# Substitutions in an antibody Fv against holo-[acyl-carrier-protein] synthase

Target, holo-[acyl-carrier-protein] synthase from Orientia tsutsugamushi: MIYGIGTDIIHIPRIEQLINKYSTKFINRILGKNEITIYQSLSIKQQTNFVAKRFAGKESVAKAIGTGITSSLLLRDIEILNNNLGKPIVYIPNAAKILLNNIKLTEYKIDISLSDDYPLAIAFTVISASI

Starting Fv, numbered sequentially along each chain: VH: EVQLVESGGGLVQPGGSLRLSCAASGFTISEAAMNWVRQAPGKGLEWVGQITSKDEGGTTHYAESVKGRFTISRDDSKNSLYLQMNSLKTEDTAVYYCARDSLSYGSGILYWGQGTTVTVSS VL: DIVMTQTPLSLSVTPGQPASISCKSSQSLERPAGGYALNWVLQKPGQSPQRLIYEGSFRSSGVPDRFSGSGSGTDFTLKISRVEAEDVGVYYCMQNLKGRTFGQGTKLEIK

Predicted complex (target, then binder):
């Protein structure tokens, strides 16, 4: 069954402005540890696009869980990392796992799609589950 | 419903080969990490190895005790997992379980088959 | 390799009494993103193993609430608040941080 869906759209130039103004403070608020490693290996052009997609992606994940971003589910706690084929894979924190466990799902699968066409980035998340 | 059915166990001499099969139903075998776990008579559980999901690259990983002798593979068209066992030793005598990880990332092994018995003896 | 050490290896328990099983790992099982790569597995006599607890403390679907897992880092505990006859079997802890490694097992019997 589909437990939840989420989508989010973000304006890439707005992300660029926030990076320029707040630098590492903004990045550390959005990205988790493994994502920061990837971010640091990218060109400056690629960095803005990466952050915009991750911002939209994490918002869409939080919406699919059903809470949105809260004090107990922060953007940096959700990680979106690519596999060898370039497919984005979602990793959720323990706090979100507790939420999903409380509704007694036997197991769940999180699928996400990310896309950008300047000046926009979009994300779409589906959580499929069995009871 | 998820079901895993192992087959191909039997009696084999030391140095011989044997291929175990695991037929999966209720899910597409490539969507989950798949494991082989064995249990020698009167002993505890021992992980043999795994093949990761397609999304994780379909890579294989083995316990040191079987590395180089055992090969895990998956056939998506038959929805089946295999364990090729070569250069068998008497200490490979065990019940071999096919086991599927939870689709919930990092949540460990969730489904187990009934097991198939391999006896390595002269 | 991550070594998993269980204590005790055998338990004999009067029905209705609690039981506690300890599992220690040779290195921390904490995941980089949080949570613990620690499972508890029960093998009842003549049956295939079944998962009881994952991520250190989360009960699998259908597992009675008298089973609870706790712990952190390298030290984990499975507790059964009131042992029942159907709880007999061998209990294993298993790490899934790097490959998989089982503890030696703890055989639970009714007195």
């Amino acid at each position: 069954m589909i437990y939840g869906i989420g989508t989010d759209i973000i304006h890439i130039p707005r992300i660029e402005q926030l990076i320029n103004k707040y630098s590492t403070k903004f990045i550390n608020r959005i990205l988790g540890k493994n994502e920061i490693t990837i971010y640091q290996s990218l060109s400056i052009k690629q960095q803005t696009n990466f952050v915009a997609k991750r911002f939209a992606g994490k918002e869409s994940v939080a919406k699919a869980i059903g809470t949105g971003i809260t004090s107990s589910l922060l953007l940096r706690d959700i990680e979106i990392l690519n596999n060898n084929l370039g497919k984005p894979i979602v990793y959720i924190p323990n706090a979100a796992k507790i939420l999903l466990n409380n509704i007694k799902l036997t197991e769940y699968k999180i699928d996400i799609s990310l896309s950008d066409d300047y000046p926009l980035a979009i994300a779409f998340t589906v959580i499929s589950a069995s009871i | 419903e998820v079901q895993l059915v192992e087959s191909g166990g039997g009696l084999v001499q030391p140095g011989g080969s044997l291929r175990l099969s695991c037929a999966a139903s209720g899910f597409t075998i490539s969507e989950a990490a798949m494991n082989w776990v064995r249990q020698a008579p009167g002993k505890g559980l021992e992980w043999v190895g795994q093949i990761t999901s397609k999304d994780e690259g379909g890579t294989t990983h083995y316990a040191e005790s079987v590395k180089g002798r055992f090969t895990i593979s998956r056939d998506d068209s038959k929805n089946s997992l295999y364990l090729q066992m070569n250069s068998l030793k008497t200490e490979d005598t065990a019940v071999y379980y096919c086991a599927r990880d939870s689709l919930s990332y990092g949540s460990g092994i969730l489904y187990w088959g009934q097991g198939t018995t391999v006896t390595v003896s002269s | 390799d991550i070594v998993m050490t269980q204590t005790p290896l055998s338990l004999s328990v009067t029905p209705g009494q609690p039981a506690s099983i300890s599992c220690k790992s040779s290195q921390s099982l904490e995941r980089p993103a949080g949570g613990y790569a620690l499972n508890w597995v029960l093998q009842k006599p003549g049956q295939s193993p079944q998962r009881l607890i994952y991520e250190g403390s989360f009960r699998s679907s259908g597992v009675p609430d008298r089973f609870s897992g706790s712990g952190s880092g390298t030290d984990f505990t499975l507790k059964i608040s009131r042992v029942e006859a159907e709880d007999v079997g061998v209990y294993y802890c298993m790490q899934n941080l790097k490959g998989r490694t089982f503890g030696q097992g703890t055989k639970l019997e009714i007195k």

All structures here are modelled, and all effects on binding are predicted from them rather than measured.

## 1. Heavy R100E

Heavy R100, in CDR-H3, forms a salt bridge with target E107, and glutamate reverses its charge. Predicted affinity falls sharply relative to the starting design, which remains the template. The mutant cannot be placed reliably on the target, probably because repulsion replaces an important charge pair.

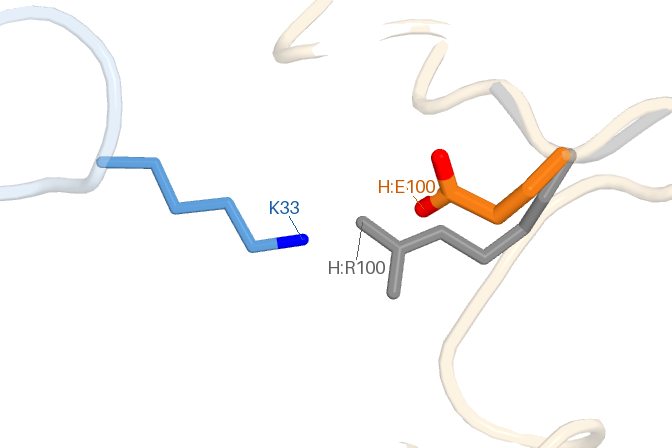
Heavy R100E with target K33, the old binder overlaid on the new pose (old side chain gray, new orange, target blue). Only one of the repeated predictions is pictured each time, with dashes for its possible hydrogen bonds; a bond that most other predictions lack is treated as absent in the text.

## 2. Heavy L103F

Phenylalanine replaces a CDR-H3 leucine that rests against target E107. The substitution is predicted to be neutral and is not kept. Heavy F103 contacts target E107 and K109, and its backbone hydrogen-bonds to E107. The site seems to accommodate a ring without rewarding it.

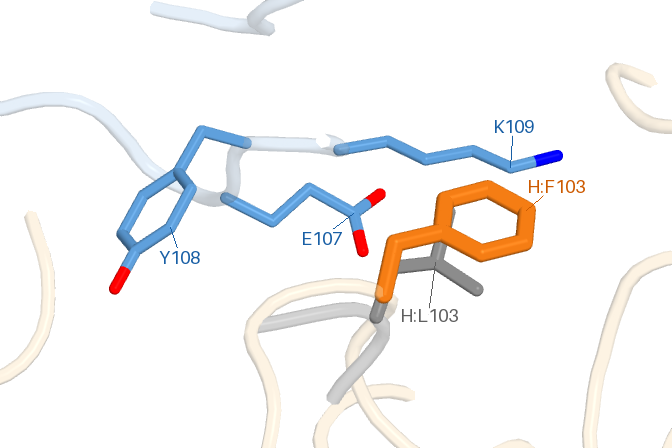
Heavy L103F with target E107, Y108 and K109.

## 3. Heavy R100Y

The arginine paired with target E107 now becomes an uncharged aromatic residue. This mutant is a far poorer predicted binder, and the arginine stays. No dependable binding geometry emerges. Since tyrosine and glutamate both fare badly, losing the salt bridge is a likelier common cause than repulsion alone.

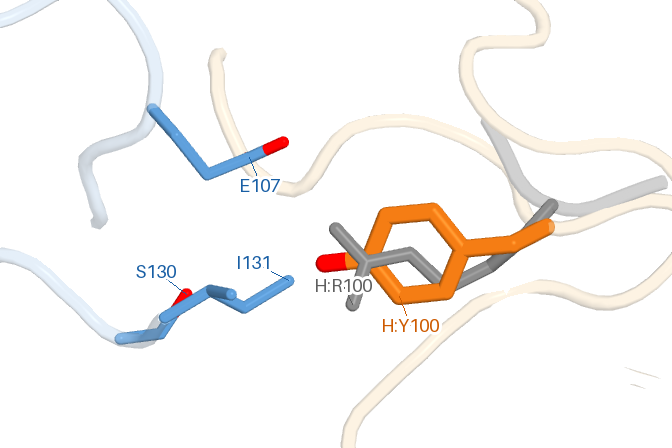
Heavy R100Y with target E107, S130 and I131.

## 4. Light A33Y

Tyrosine replaces a CDR-L1 alanine that has no consistent partner on the target. Predicted affinity is essentially unchanged, so the template keeps alanine. The ring reaches target N34, E79, L81 and Y91, but these added contacts bring no evident advantage.

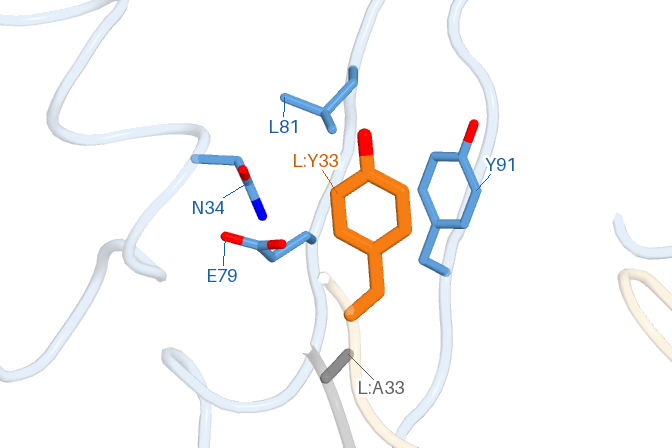
Light A33Y with target N34, E79, L81 and Y91.

## 5. Light E55Q

Light E55, in CDR-L2, forms a salt bridge with target K97, and glutamine offers a similar shape without the charge. The mutant matches the template in silico and is set aside. Glutamine lies against the same lysine and hydrogen-bonds to it, suggesting that a neutral polar partner suffices.

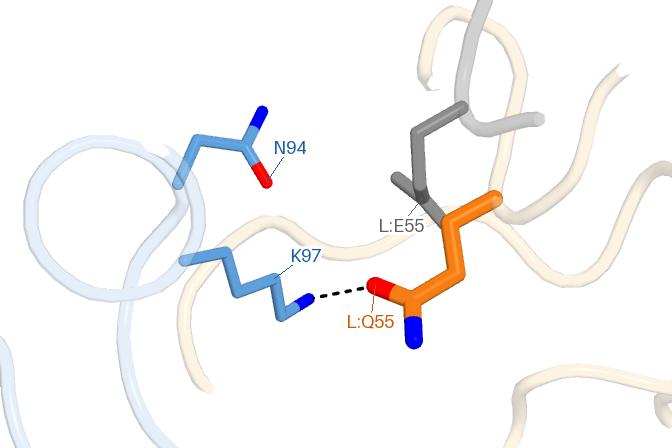
Light E55Q with target N94 and K97.

## 6. Light F58T

Threonine replaces a CDR-L2 phenylalanine that covers N94, K97, I98 and N101 on a target helix. Predicted affinity decreases, and the template stands. Of those residues, threonine reaches only N101. A small polar side chain probably buries too little of target I98 and the aliphatic stem of K97.

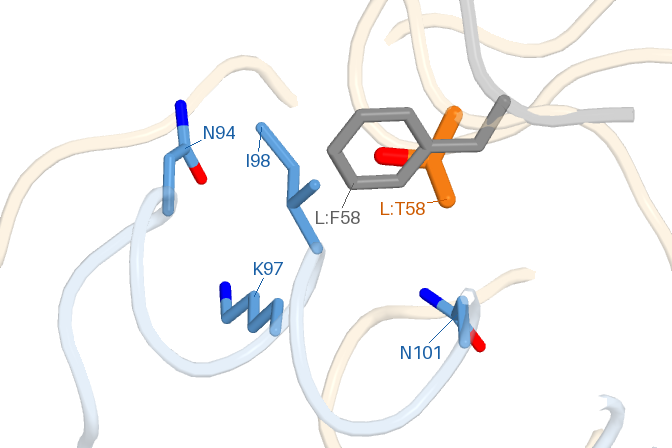
Light F58T with target N94, K97, I98 and N101.

## 7. Heavy S104E

Heavy S104, in CDR-H3, sits against target Y108 and hydrogen-bonds to its backbone through both main chain and side chain. Glutamate here is predicted to be neutral and is not adopted. It preserves the packing and main-chain bond, while its side chain now bonds to the tyrosine's side chain, apparently an even trade.

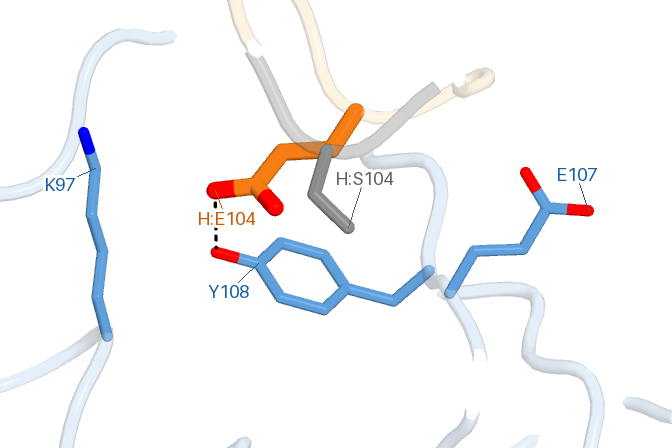
Heavy S104E with target K97, E107 and Y108.

## 8. Heavy S104Q

The same serine beside target Y108 becomes glutamine. Predicted affinity rises, and this mutant becomes the template. Glutamine engages the tyrosine much as glutamate does. Elsewhere, heavy S102 hydrogen-bonds to target E107, heavy Y105 meets target I89 and light P32 meets target L81, while heavy D55 loses its salt bridge to target K87. An amide may suit the neighborhood of acidic target E107 better than a carboxylate does.

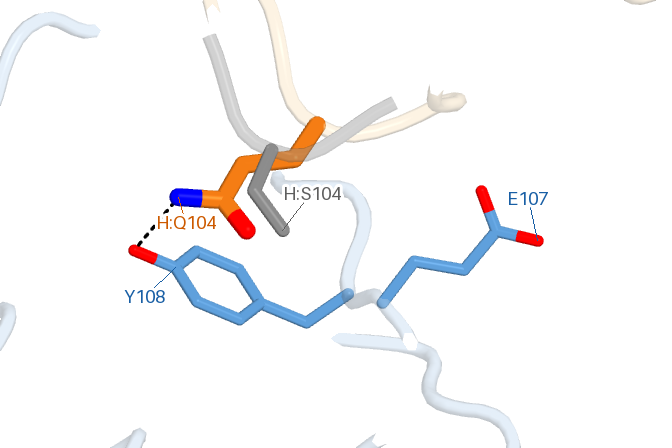
Heavy S104Q with target E107 and Y108.

## 9. Light E30D

This substitution shortens an acidic CDR-L1 residue that only grazes target K33. Predicted affinity holds steady, and glutamate is retained. Aspartate finds no lasting contact, so the marginal interaction probably contributes little in this template.

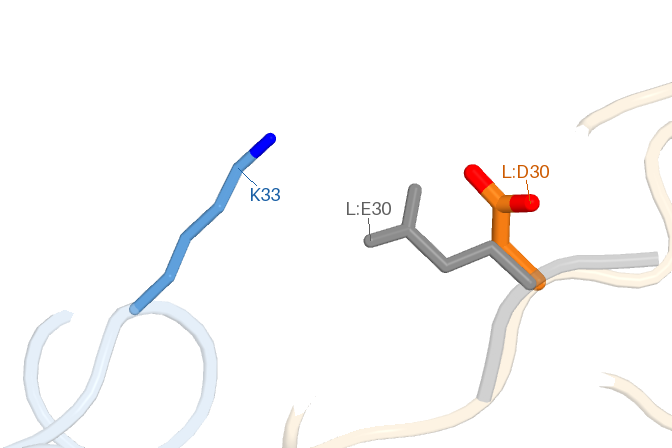
Light E30D with target K33.

## 10. Light G34D/F58L

Light G34, in CDR-L1, just brushes target N94, while light F58 lies over target N94, K97 and I98. With aspartate and leucine in their places, the mutant slightly outperforms the template in silico, and both substitutions carry forward. Light D34 contacts target P93 and hydrogen-bonds to the N94 backbone. Light L58 still covers target K97 and I98, plausibly preserving the nonpolar packing that threonine loses. Neither substitution can be credited alone.

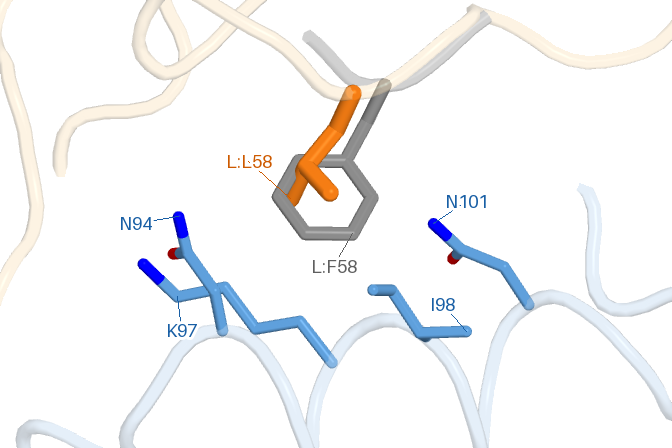
Light F58L with target N94, K97, I98 and N101.

## 11. Light G35T/G56A

Two glycines acquire side chains: light G35 in CDR-L1, at the fringe of target N94 and K97, and light G56 in CDR-L2, which has no regular contact. The pair is predicted to be neutral and is dropped. Threonine only skims target I92, P93, N94 and K97, and alanine stays unengaged. Salt bridges gained with target K33 and K87 may be offset by heavy E56 releasing target N83.

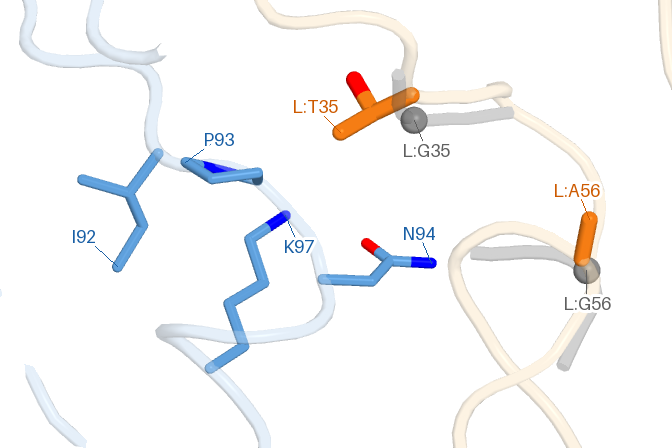
Light G35T/G56A with target I92, P93, N94 and K97.

## 12. Light R31Q

Glutamine replaces a CDR-L1 arginine in glancing contact with target Y91. The mutant is a better predicted binder and takes over as the template. Light Q31 has no stable partner, although light D34 now settles against target N94. Heavy Q104 loses its main-chain bond to target Y108, and heavy Y105 leaves target Y91. These contacts do not explain the gain, which may arise indirectly from the loop's charge or shape.

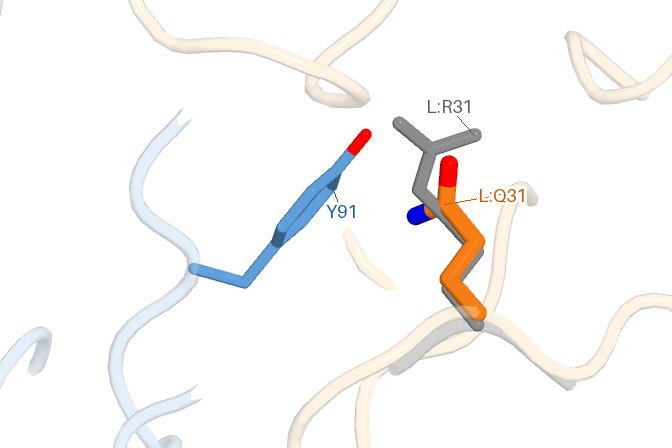
Light R31Q with target Y91.

## 13. Light P32Y

Tyrosine replaces the CDR-L1 proline nestled against target L81 and Y91. The substitution is predicted to be deleterious, so proline stays. Tyrosine keeps the Y91 contact and hydrogen-bonds to target K97, but gives up L81, and light A33 loses its backbone bond to target E79. Proline's rigidity may hold the loop in a shape that fits these strands.

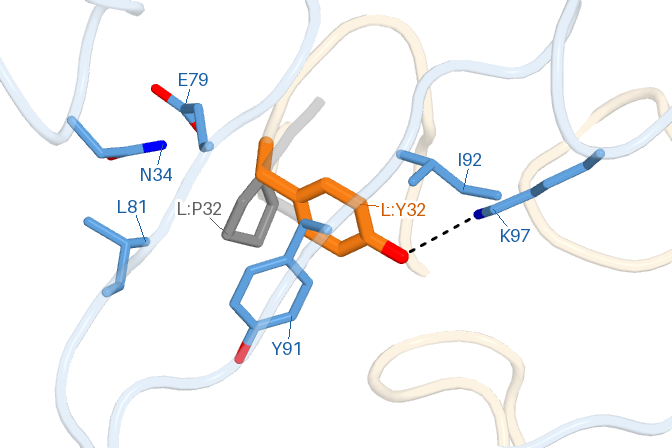
Light P32Y with target E79, L81, Y91 and K97.

## 14. Heavy G57M

Heavy G57, in CDR-H2, scarcely reaches target L85. With methionine here, the mutant underperforms in silico and is discarded. The new side chain does pack against that leucine, while heavy L103 exchanges target K109 for S130. The contacts give no clear cause, though the loop may need glycine's backbone freedom.

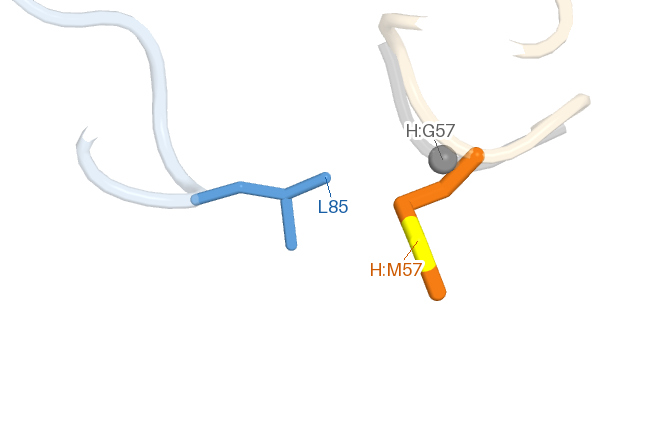
Heavy G57M with target L85.

## 15. Light A33H

In the current template, light A33 tucks against target Y91 and I92, with a backbone hydrogen bond to target E79. On substitution with histidine, predicted affinity falls steeply, so alanine is kept. Histidine retains only the Y91 contact; light P32 also loses target L81 and Y91, and light D34 loses target P93. Tyrosine is tolerated here in the starting design, so bulk probably becomes costly only once the loop sits close to the target, although a histidine-specific effect is possible.

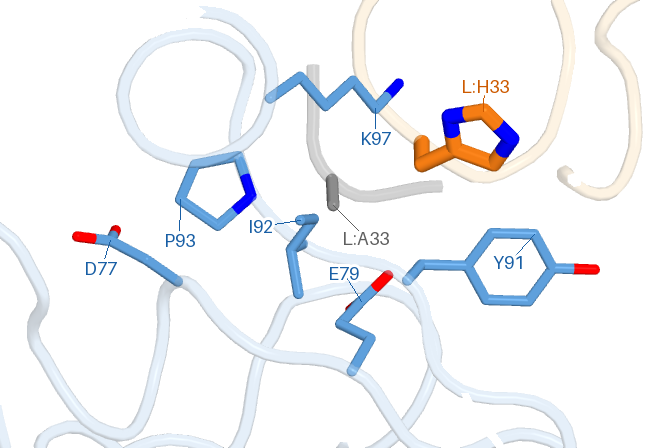
Light A33H with target E79, Y91, I92 and P93.

## 16. Heavy E56D

Aspartate replaces a CDR-H2 glutamate that both leans on and hydrogen-bonds to target N83. The mutant is a comparable predicted binder, and the template is unchanged. The shorter side chain keeps the hydrogen bond without the packing, which seems dispensable or is balanced by a new bond from heavy Y111 to target E107.

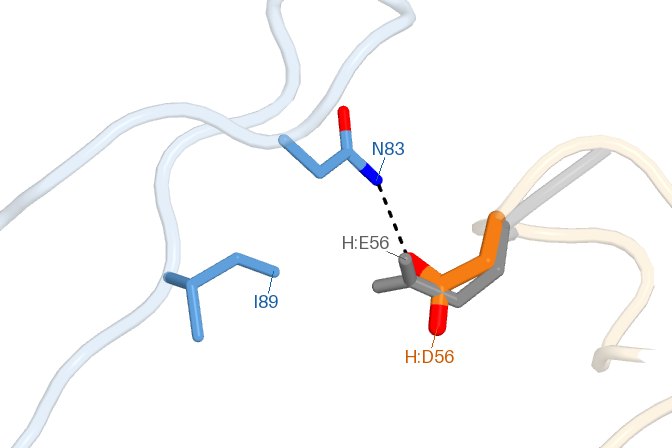
Heavy E56D with target N83 and I89.

## Final design

The best design combines heavy S104Q with light R31Q/G34D/F58L and is a far better predicted binder than the starting Fv.

Final sequence: VH: EVQLVESGGGLVQPGGSLRLSCAASGFTISEAAMNWVRQAPGKGLEWVGQITSKDEGGTTHYAESVKGRFTISRDDSKNSLYLQMNSLKTEDTAVYYCARDSLQYGSGILYWGQGTTVTVSS VL: DIVMTQTPLSLSVTPGQPASISCKSSQSLEQPADGYALNWVLQKPGQSPQRLIYEGSLRSSGVPDRFSGSGSGTDFTLKISRVEAEDVGVYYCMQNLKGRTFGQGTKLEIK

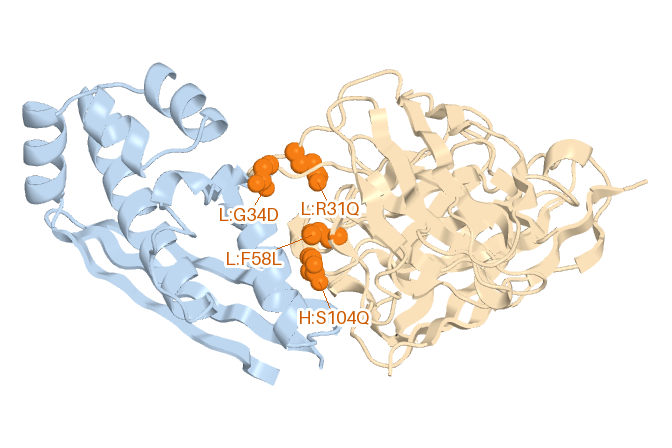
The final complex, with the target pale blue, the binder pale orange and side chains that differ from the start as orange spheres.

## What the target wants

Along the target strand bearing E107 and Y108, the predictions favor arginine at heavy 100 for the salt bridge and neutral, hydrogen-bonding glutamine at heavy 104. Heavy 103 accepts either leucine or phenylalanine.

At the target helix, they favor a sizeable hydrophobic residue at light 58, such as leucine or phenylalanine, over K97 and I98. Light 55 can meet target K97 with an acid or an amide.

Around target E79, L81 and Y91 to N94, they favor a closely fitted light-chain loop with compact P32 and A33 and glutamine rather than arginine at 31. Light D34 bonds to the target backbone here, though its slight predicted benefit is seen only together with light L58.

The predictions argue against removing heavy R100, making light 58 small and polar, crowding the seated CDR-L1 with aromatic rings, or putting methionine at heavy 57. Extra contacts alone do not reliably raise predicted affinity.